# Designing a minibinder against an anti-sigma factor antagonist

The target is an anti-sigma factor antagonist from the Bacteroidota/Chlorobiota group.

Target sequence: MAVKTSTLDGGVGLIEVKGSLAGGEETDQLRRAVAGFADRNYDKLIVDLSGVTYMNSTAIGVLVGAHTSYTRKGWKVKLTGLNKNIDSIFVITKLSLVFDVHDSLDEAKVSFT

Starting binder sequence: SNSRREESDEEVIELLEEVIELFLRIYNRIREAAKENGDEEAEKRQRILVRTFIRIIKAVARGEGSKELLRYLKKILEAFAQ

The predicted pose of the binder on its target:
């Protein structure tokens, strides 16, 4: 159970990720969760990475792809919960310059208002 | 109206996976070489690699020419691998 989806007030999709994003199944679940909210026209998405213990290039590719897809539609994807386990990969790749990153879920939610 | 975007998104994600994996592998190799040898040429190559990667990934994130830019970046990264 690596990926859990829910909705928040204001039409915001929430994707919570736990554990390792290193396998095909876990990254497929993330990709499908993003596509599911897009298919339902949720133009605001938060991906909470606070439970992630490891992330590989496939998972990062899914996140960049989600950002690209949402941006083309004029929609927004926000990340939250970057932690010590995954912070270095975002530093090395400079992807913190691409993503709209927030320290907490509450901060990300407020940023949409 | 979403069908073409979904097909393009899947291909873009696959290309992103390949490009990011190549970048990280090459980055680590160049970093190790620069560290062990004090090689200023290796440090210069690393800076060029990072700058090129970031420039293209930012353009992809903006949603313009994503597949073409990623294929181009992949070719650049493969050249760095040699």
């Amino acid at each position: 159970m690596a990926v859990k989806t829910s909705t928040l007030d204001g039409g915001v999709g929430l994707i919570e990720v736990k554990g390792s994003l290193a396998g095909g199944e876990e990254t497929d679940q993330l990709r499908r969760a993003v596509a599911g909210f897009a298919d339902r026209n949720y133009d605001k998405l938060i991906v909470d990475l606070s439970g992630v213990t490891y992330m590989n290039s496939t998972a990062i590719g899914v996140l960049v792809g989600a950002h690209t897809s949402y941006t083309r539609k004029g929609w927004k994807v926000k990340l939250t919960g970057l932690n010590k386990n995954i912070d270095s990969i975002f530093v090395i790749t400079k992807l913190s310059l691409v993503f709209d990153v927030h320290d907490s879920l509450d901060e990300a939610k407020v940023s949409f208002t | 109206s979403n069908s073409r975007r979904e097909e393009s998104d899947e291909e873009v994600i696959e290309l992103l996976e390949e490009v990011i994996e190549l970048f990280l592998r090459i980055y680590n190799r160049i970093r190790e070489a620069a560290k062990e040898n004090g090689d200023e040429e290796a440090e210069k190559r690393q800076r060029i690699l990072v700058r090129t990667f970031i420039r293209i990934i930012k353009a992809v994130a903006r949603g313009e020419g994503s597949k073409e830019l990623l294929r181009y970046l992949k070719k650049i990264l493969e050249a760095f691998a040699q």

Every structure and outcome described here is a computed prediction, and none rests on a measurement.

## Round 1: L16I/I20R

With L16I/I20R in its first helix, the binder ranks lower than the starting design. One change rearranges a hydrophobic side chain, and the other replaces one with a positive charge. Neither design can be placed reliably on the target, so contacts cannot explain the difference. The start remains the running best.

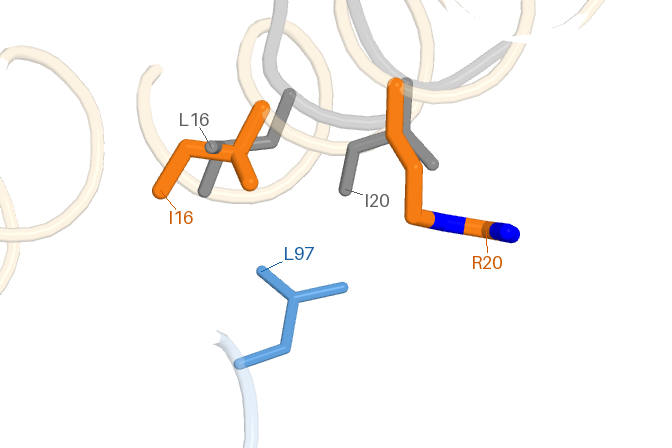
L16I/I20R near target Leu97, with the old binder overlaid on the new pose; old side chains are gray, new ones orange and target residues blue. Only one of the repeated predictions is pictured each time, with dashes for its possible hydrogen bonds; the text counts only contacts that most of the models share.

## Round 2: I13W/L24F

I13W/L24F, also in the first helix, is predicted to bind far better, and the binder now adopts a well-defined pose. Its Trp13 lies against target Val34, Gly65, Ala66 and Ser69, while its Phe24 sits among target Ser57, Ile60, Ile89, Thr93 and Leu95.

Small residues such as glycine and alanine leave room on a helix surface, which plausibly suits the broad tryptophan ring. The phenylalanine finds a largely hydrophobic patch. Their separate contributions are unresolved here, and both are carried forward.

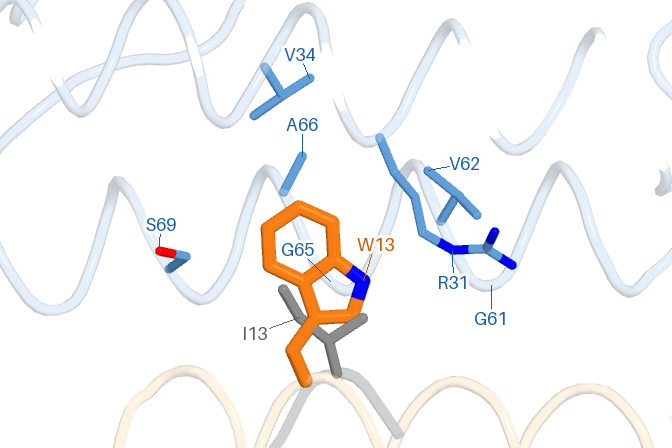
I13W with target Val34, Gly65, Ala66 and Ser69, the old binder overlaid on the new pose.

## Round 3: E7Q/W13T

The modelled interaction gets much weaker with E7Q/W13T. Binder position 7, in the first helix, makes no lasting contact in either form. Thr13 retains only target Gly65 from the tryptophan's patch, and binder Lys58 loses target Leu97. Threonine is probably too small to cover this surface, although the two changes are not separated.

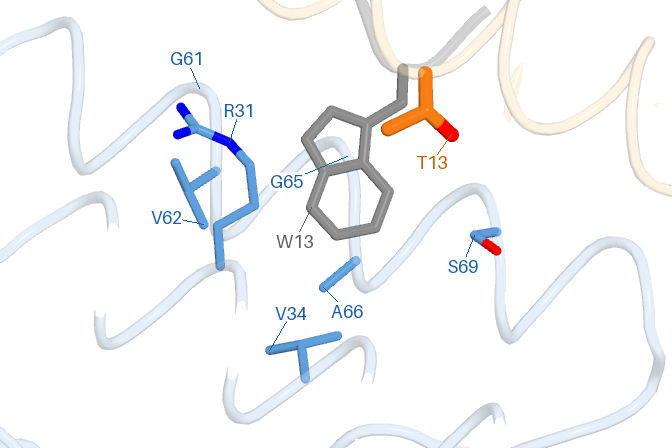
W13T beside target Val34, Gly65, Ala66 and Ser69.

## Round 4: V60Q/G65Y

V60Q/G65Y, in the binder's second helix and the loop after it, ranks far lower than the running best. Gln60 only grazes target Thr68 and Arg72, as valine does, and binder Tyr65 loses the glycine's faint contact with target Arg72. The second helix gains packing against target Val64, Thr71 and Val98 while losing Leu97. These mixed shifts do not explain so large a drop.

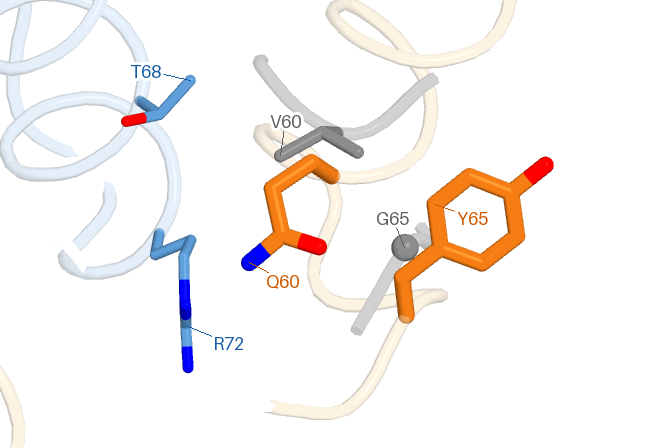
V60Q/G65Y with target Thr68 and Arg72.

## Round 5: F24V/K58Y

F24V/K58Y is predicted to be severely damaging, and the pose becomes uncertain. In the running best, binder Phe24 occupies the patch around target Ile60, Ile89 and Leu95, and Lys58 in the second helix rests on target Leu97 and Val98. Valine may be too short to replace the ring, but the bulky tyrosine could also contribute.

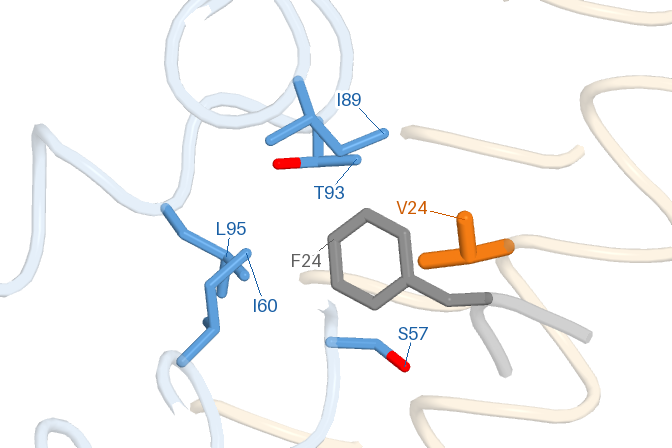
F24V among target Ser57, Ile60, Ile89, Thr93 and Leu95.

## Round 6: L16Q/F23Y

The modelled interface deteriorates sharply with the first-helix pair L16Q/F23Y. Binder Gln16 keeps the leucine's contacts with target Val64 and Thr68 and adds a hydrogen bond to Thr68. Binder Tyr23 trades packing against target Thr93 for a hydrogen bond to its backbone.

Elsewhere, binder Tyr27 gains a bond to the backbone of target Ile92, and packing is both gained and lost. Extra hydrogen bonds evidently do not guarantee a higher rank. One possible cost is placing a polar amide against the target's hydrophobic Val64.

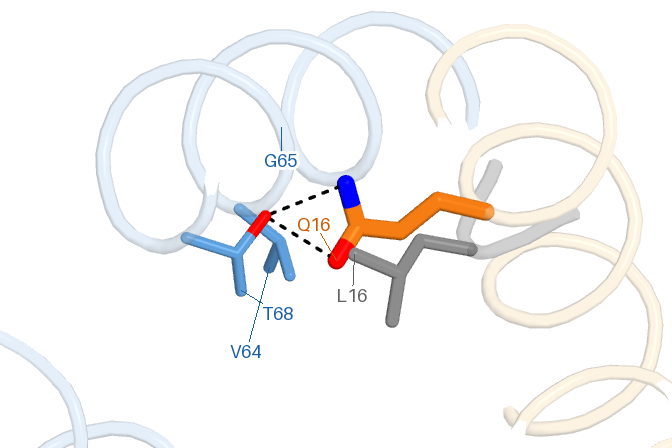
L16Q facing target Val64, Gly65 and Thr68.

## Round 7: E17M/R62Y

A binder carrying E17M/R62Y is predicted to bind much worse and has no dependable placement. Before the changes, Glu17 in its first helix forms a salt bridge with target Arg31 and lies against target Gly61 and Val62. Binder Arg62, in the second helix, merely brushes target Thr71. Losing the charge pair is a plausible cause, though R62Y cannot be excluded.

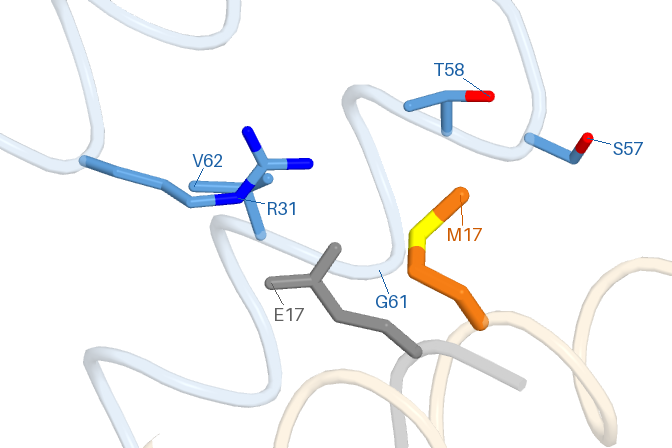
E17M near target Arg31, Gly61 and Val62, with the variant overlaid on the earlier pose.

## Round 8: E17I

On its own, E17I ranks lower. The isoleucine still touches target Gly61, but the salt bridge to Arg31 and the contact with Val62 disappear. New packing between binder Trp13 and target Arg31 does not compensate. This suggests that position 17 benefits from a negative charge that can reach the arginine.

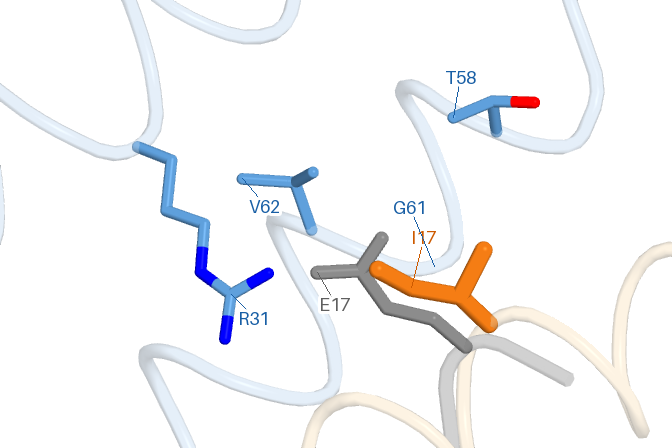
E17I with target Arg31, Thr58, Gly61 and Val62.

## Round 9: E7Q/W13N

E7Q/W13N makes the modelled interaction far weaker. Binder position 7 again has no stable partner, and Asn13 only skims target Gly65, Thr68 and Ser69 where tryptophan packs broadly. Binder Glu17 also loses target Val62, while binder Ala61 gains target Thr71. As with threonine, a small polar side chain seems a poor substitute for the ring.

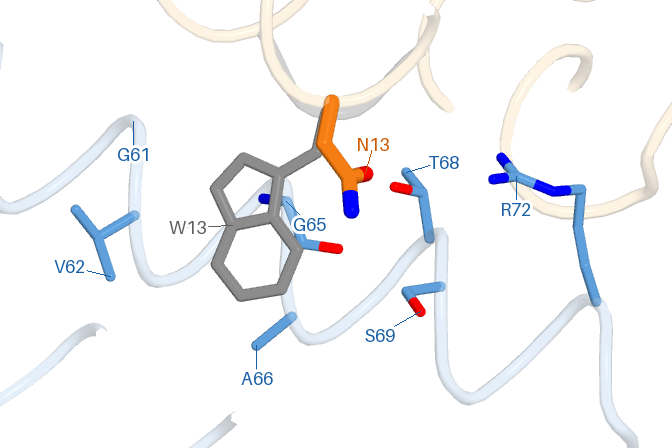
W13N near target Gly65, Ala66, Thr68 and Ser69.

## Round 10: W13Y/G63Q

The pair W13Y/G63Q ranks far lower. Binder Tyr13 contacts target Arg31 and Gly65 but gives up Val34, Ala66 and Ser69. In the binder's loop, position 63 stays in marginal contact with target Arg72, and packing elsewhere shifts both ways. A single aromatic ring may be too small at position 13, although replacing a flexible loop glycine could carry its own cost.

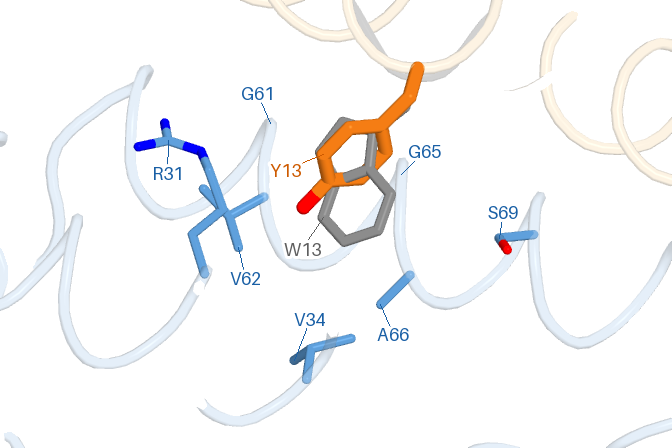
W13Y with target Arg31, Val34, Gly65, Ala66 and Ser69.

## Round 11: E7L/I57K

E7L/I57K is predicted to be highly damaging, leaving the binder without a settled pose. Beforehand, binder Glu7 has no persistent contact, and Ile57 in the second helix lightly touches target Val64 and Val98. Lysine may bring charge into a nonpolar area or disturb the binder's own helix packing; such light contacts cannot decide the matter.

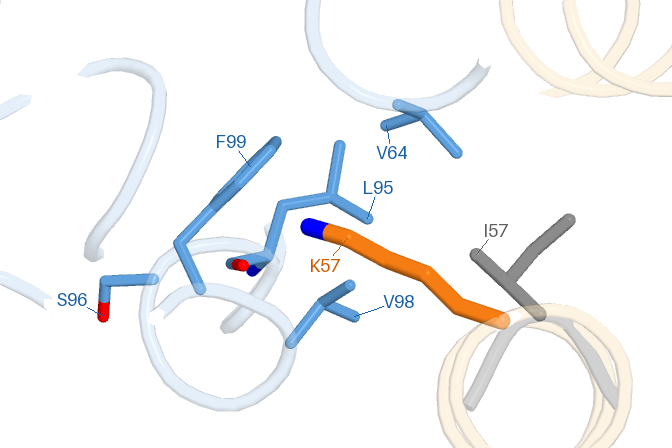
I57K near target Val64, Leu95 and Val98, with the variant overlaid on the earlier pose.

## Round 12: E17M/I20E

With E17M/I20E, the modelled interface deteriorates greatly and no reliable pose remains. Methionine cannot form the salt bridge that binder Glu17 makes with target Arg31. Binder Ile20, one helical turn along, normally covers target Gly61 and Val64, which offer a glutamate no countercharge. Either change could account for the loss.

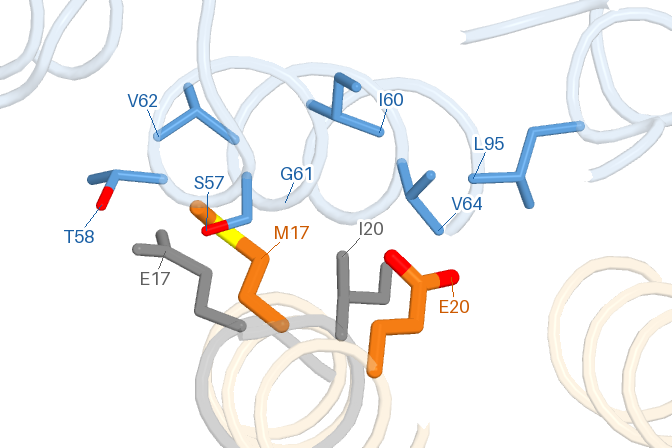
E17M/I20E near target Ile60, Gly61, Val62 and Val64, with the variant overlaid on the earlier pose.

## Round 13: E17D/E21Y

E17D/E21Y is predicted to bind far worse, and its position on the target is uncertain. Aspartate shortens the side chain that reaches target Arg31. Tyrosine replaces binder Glu21, a first-helix residue that hydrogen-bonds to target Thr58. Reduced reach and added bulk are both possible causes, but there are no trustworthy new contacts to compare.

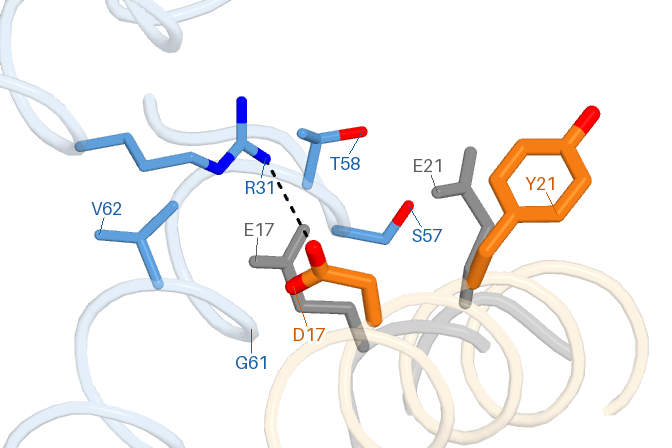
E17D/E21Y with target Arg31, Ser57, Thr58 and Val62.

## Round 14: E7A/F24L

The modelled interaction becomes much weaker with E7A/F24L, and the pose is again unresolved. Binder Glu7 has no regular target partner, so suspicion falls on the loss of Phe24 from the patch around target Ile60, Ile89 and Leu95. Leucine is hydrophobic too, which suggests that the ring's size and flat shape matter. The running best is still the design from round 2.

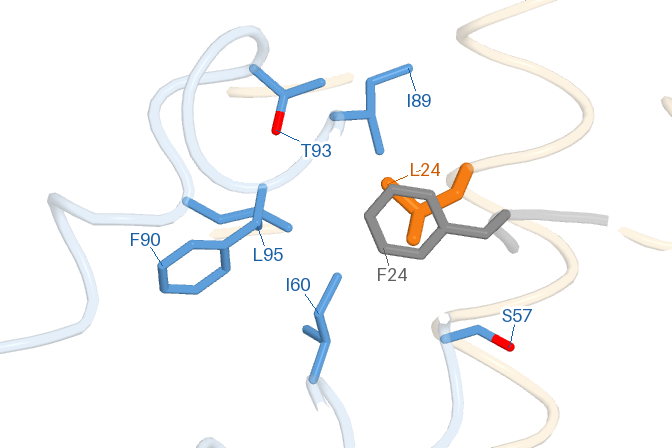
F24L among target Ile60, Ile89, Phe90, Thr93 and Leu95.

## Round 15: E21P

The single change E21P is predicted to be advantageous. Binder position 21 gives up its hydrogen bond to target Thr58 and instead packs against target Ser57. Along the same helix, binder Trp13, Leu16 and Ile20 gain contacts with target Arg31, Gly65 and Ile60 respectively, while Glu17 loses target Gly61.

Proline usually disrupts helices because it lacks a backbone amide hydrogen. Here its compact ring, or a small bend it introduces, may let the helix sit more snugly. E21P joins the running best.

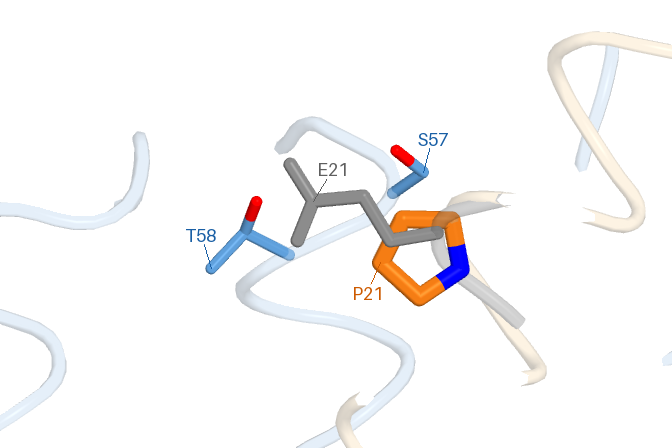
E21P beside target Ser57 and Thr58.

## Round 16: E17D

E17D ranks lower than the proline-containing running best. Asp17 keeps the salt bridge with target Arg31 but loses target Val62. Binder Trp13 exchanges target Ser69 for Val62, and binder Leu16 loses target Gly65 and Thr68. Gains elsewhere, including a hydrogen bond from binder Asp9 to target Ser69, do not offset this. Charge alone appears insufficient: glutamate's extra methylene may allow the salt bridge without disturbing nearby packing.

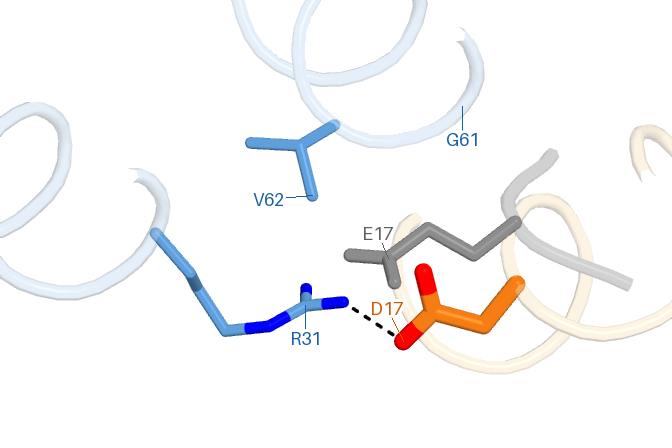
E17D with target Arg31, Gly61 and Val62.

## Round 17: F23Y/I26V

The modelled interface improves with F23Y/I26V, and both first-helix changes are carried forward. Binder Tyr23 keeps the phenylalanine's packing against target Thr93 and adds a hydrogen bond to its backbone. Position 26 has no sustained target contact before or after. Farther away, binder Ala61 and target Arg72 gain a hydrogen bond between their backbones.

The added hydroxyl is an attractive explanation, but I26V could act indirectly. F23Y also appears in round 6, where the drop may reflect L16Q or the tyrosine's lost packing in that setting.

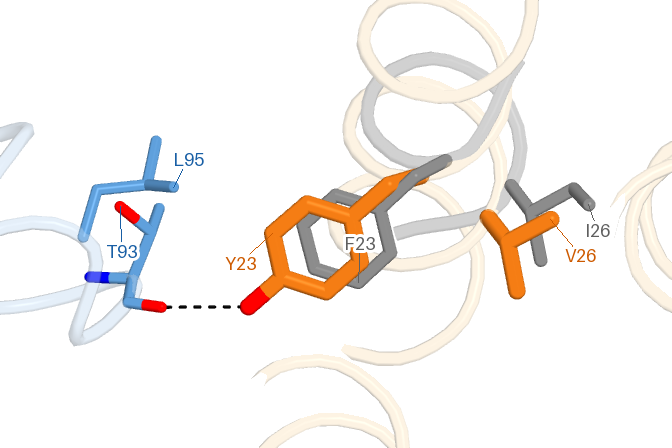
F23Y/I26V with target Thr93 and Leu95.

## Round 18: W13N/P21Q

W13N/P21Q is predicted to bind much worse and is not kept. Binder Asn13 hydrogen-bonds to target Ser69 and Gln21 to target Thr58, replacing the tryptophan's broad packing and the proline's contact with target Ser57. Binder Leu16 also loses target Gly65 and Thr68, among other shifts. The new polar bonds seem unable to repay the lost surface fit.

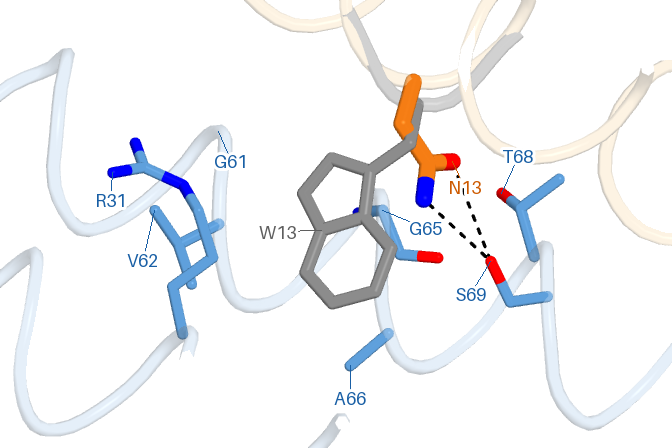
W13N near target Arg31, Gly65, Ala66 and Ser69.

## The best design

The overall best comes from round 17. It carries I13W/E21P/F23Y/L24F/I26V, ranks far higher than the start and has a confidently predicted interface.

Final binder sequence: SNSRREESDEEVWELLEEVIPLYFRVYNRIREAAKENGDEEAEKRQRILVRTFIRIIKAVARGEGSKELLRYLKKILEAFAQ

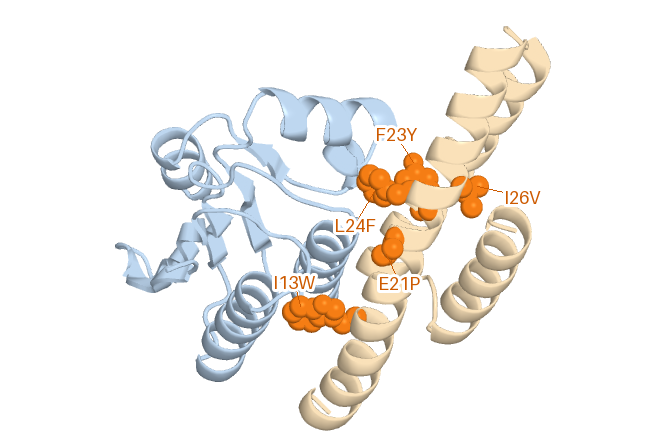
The final complex, with the target pale blue, the binder pale orange and side chains that differ from the start as orange spheres.

## What this target wants from a binder

The predictions favor a first helix with two aromatic anchors: Trp13 over target Val34, Gly65, Ala66 and Ser69, and Phe24 against target Ile60, Ile89 and Leu95. Between them, the binder's hydrophobic Leu16 and Ile20 cover the surface around target Val64. Binder position 17 does best as glutamate, which pairs with target Arg31 while touching Val62, and position 21 as a compact proline against target Ser57.

At the edges, binder Tyr23 and Tyr27 hydrogen-bond to the backbone of target Thr93 and Ile92, while binder Arg5 and Asp9 engage target Arg72. The second helix supplies nonpolar support, with Val50, Ile54 and Ile57 along target Lys94, Leu95 and Val98, and binder Ala61 against target Thr68 and Thr71.

The predictions disfavor shortening Glu17 or removing its charge. Paired changes also argue, less directly, against smaller side chains at binder positions 13 and 24 and against polar or charged ones at 16, 20 and 57. Overall, they favor hydrogen bonds that add to close packing over those that replace it.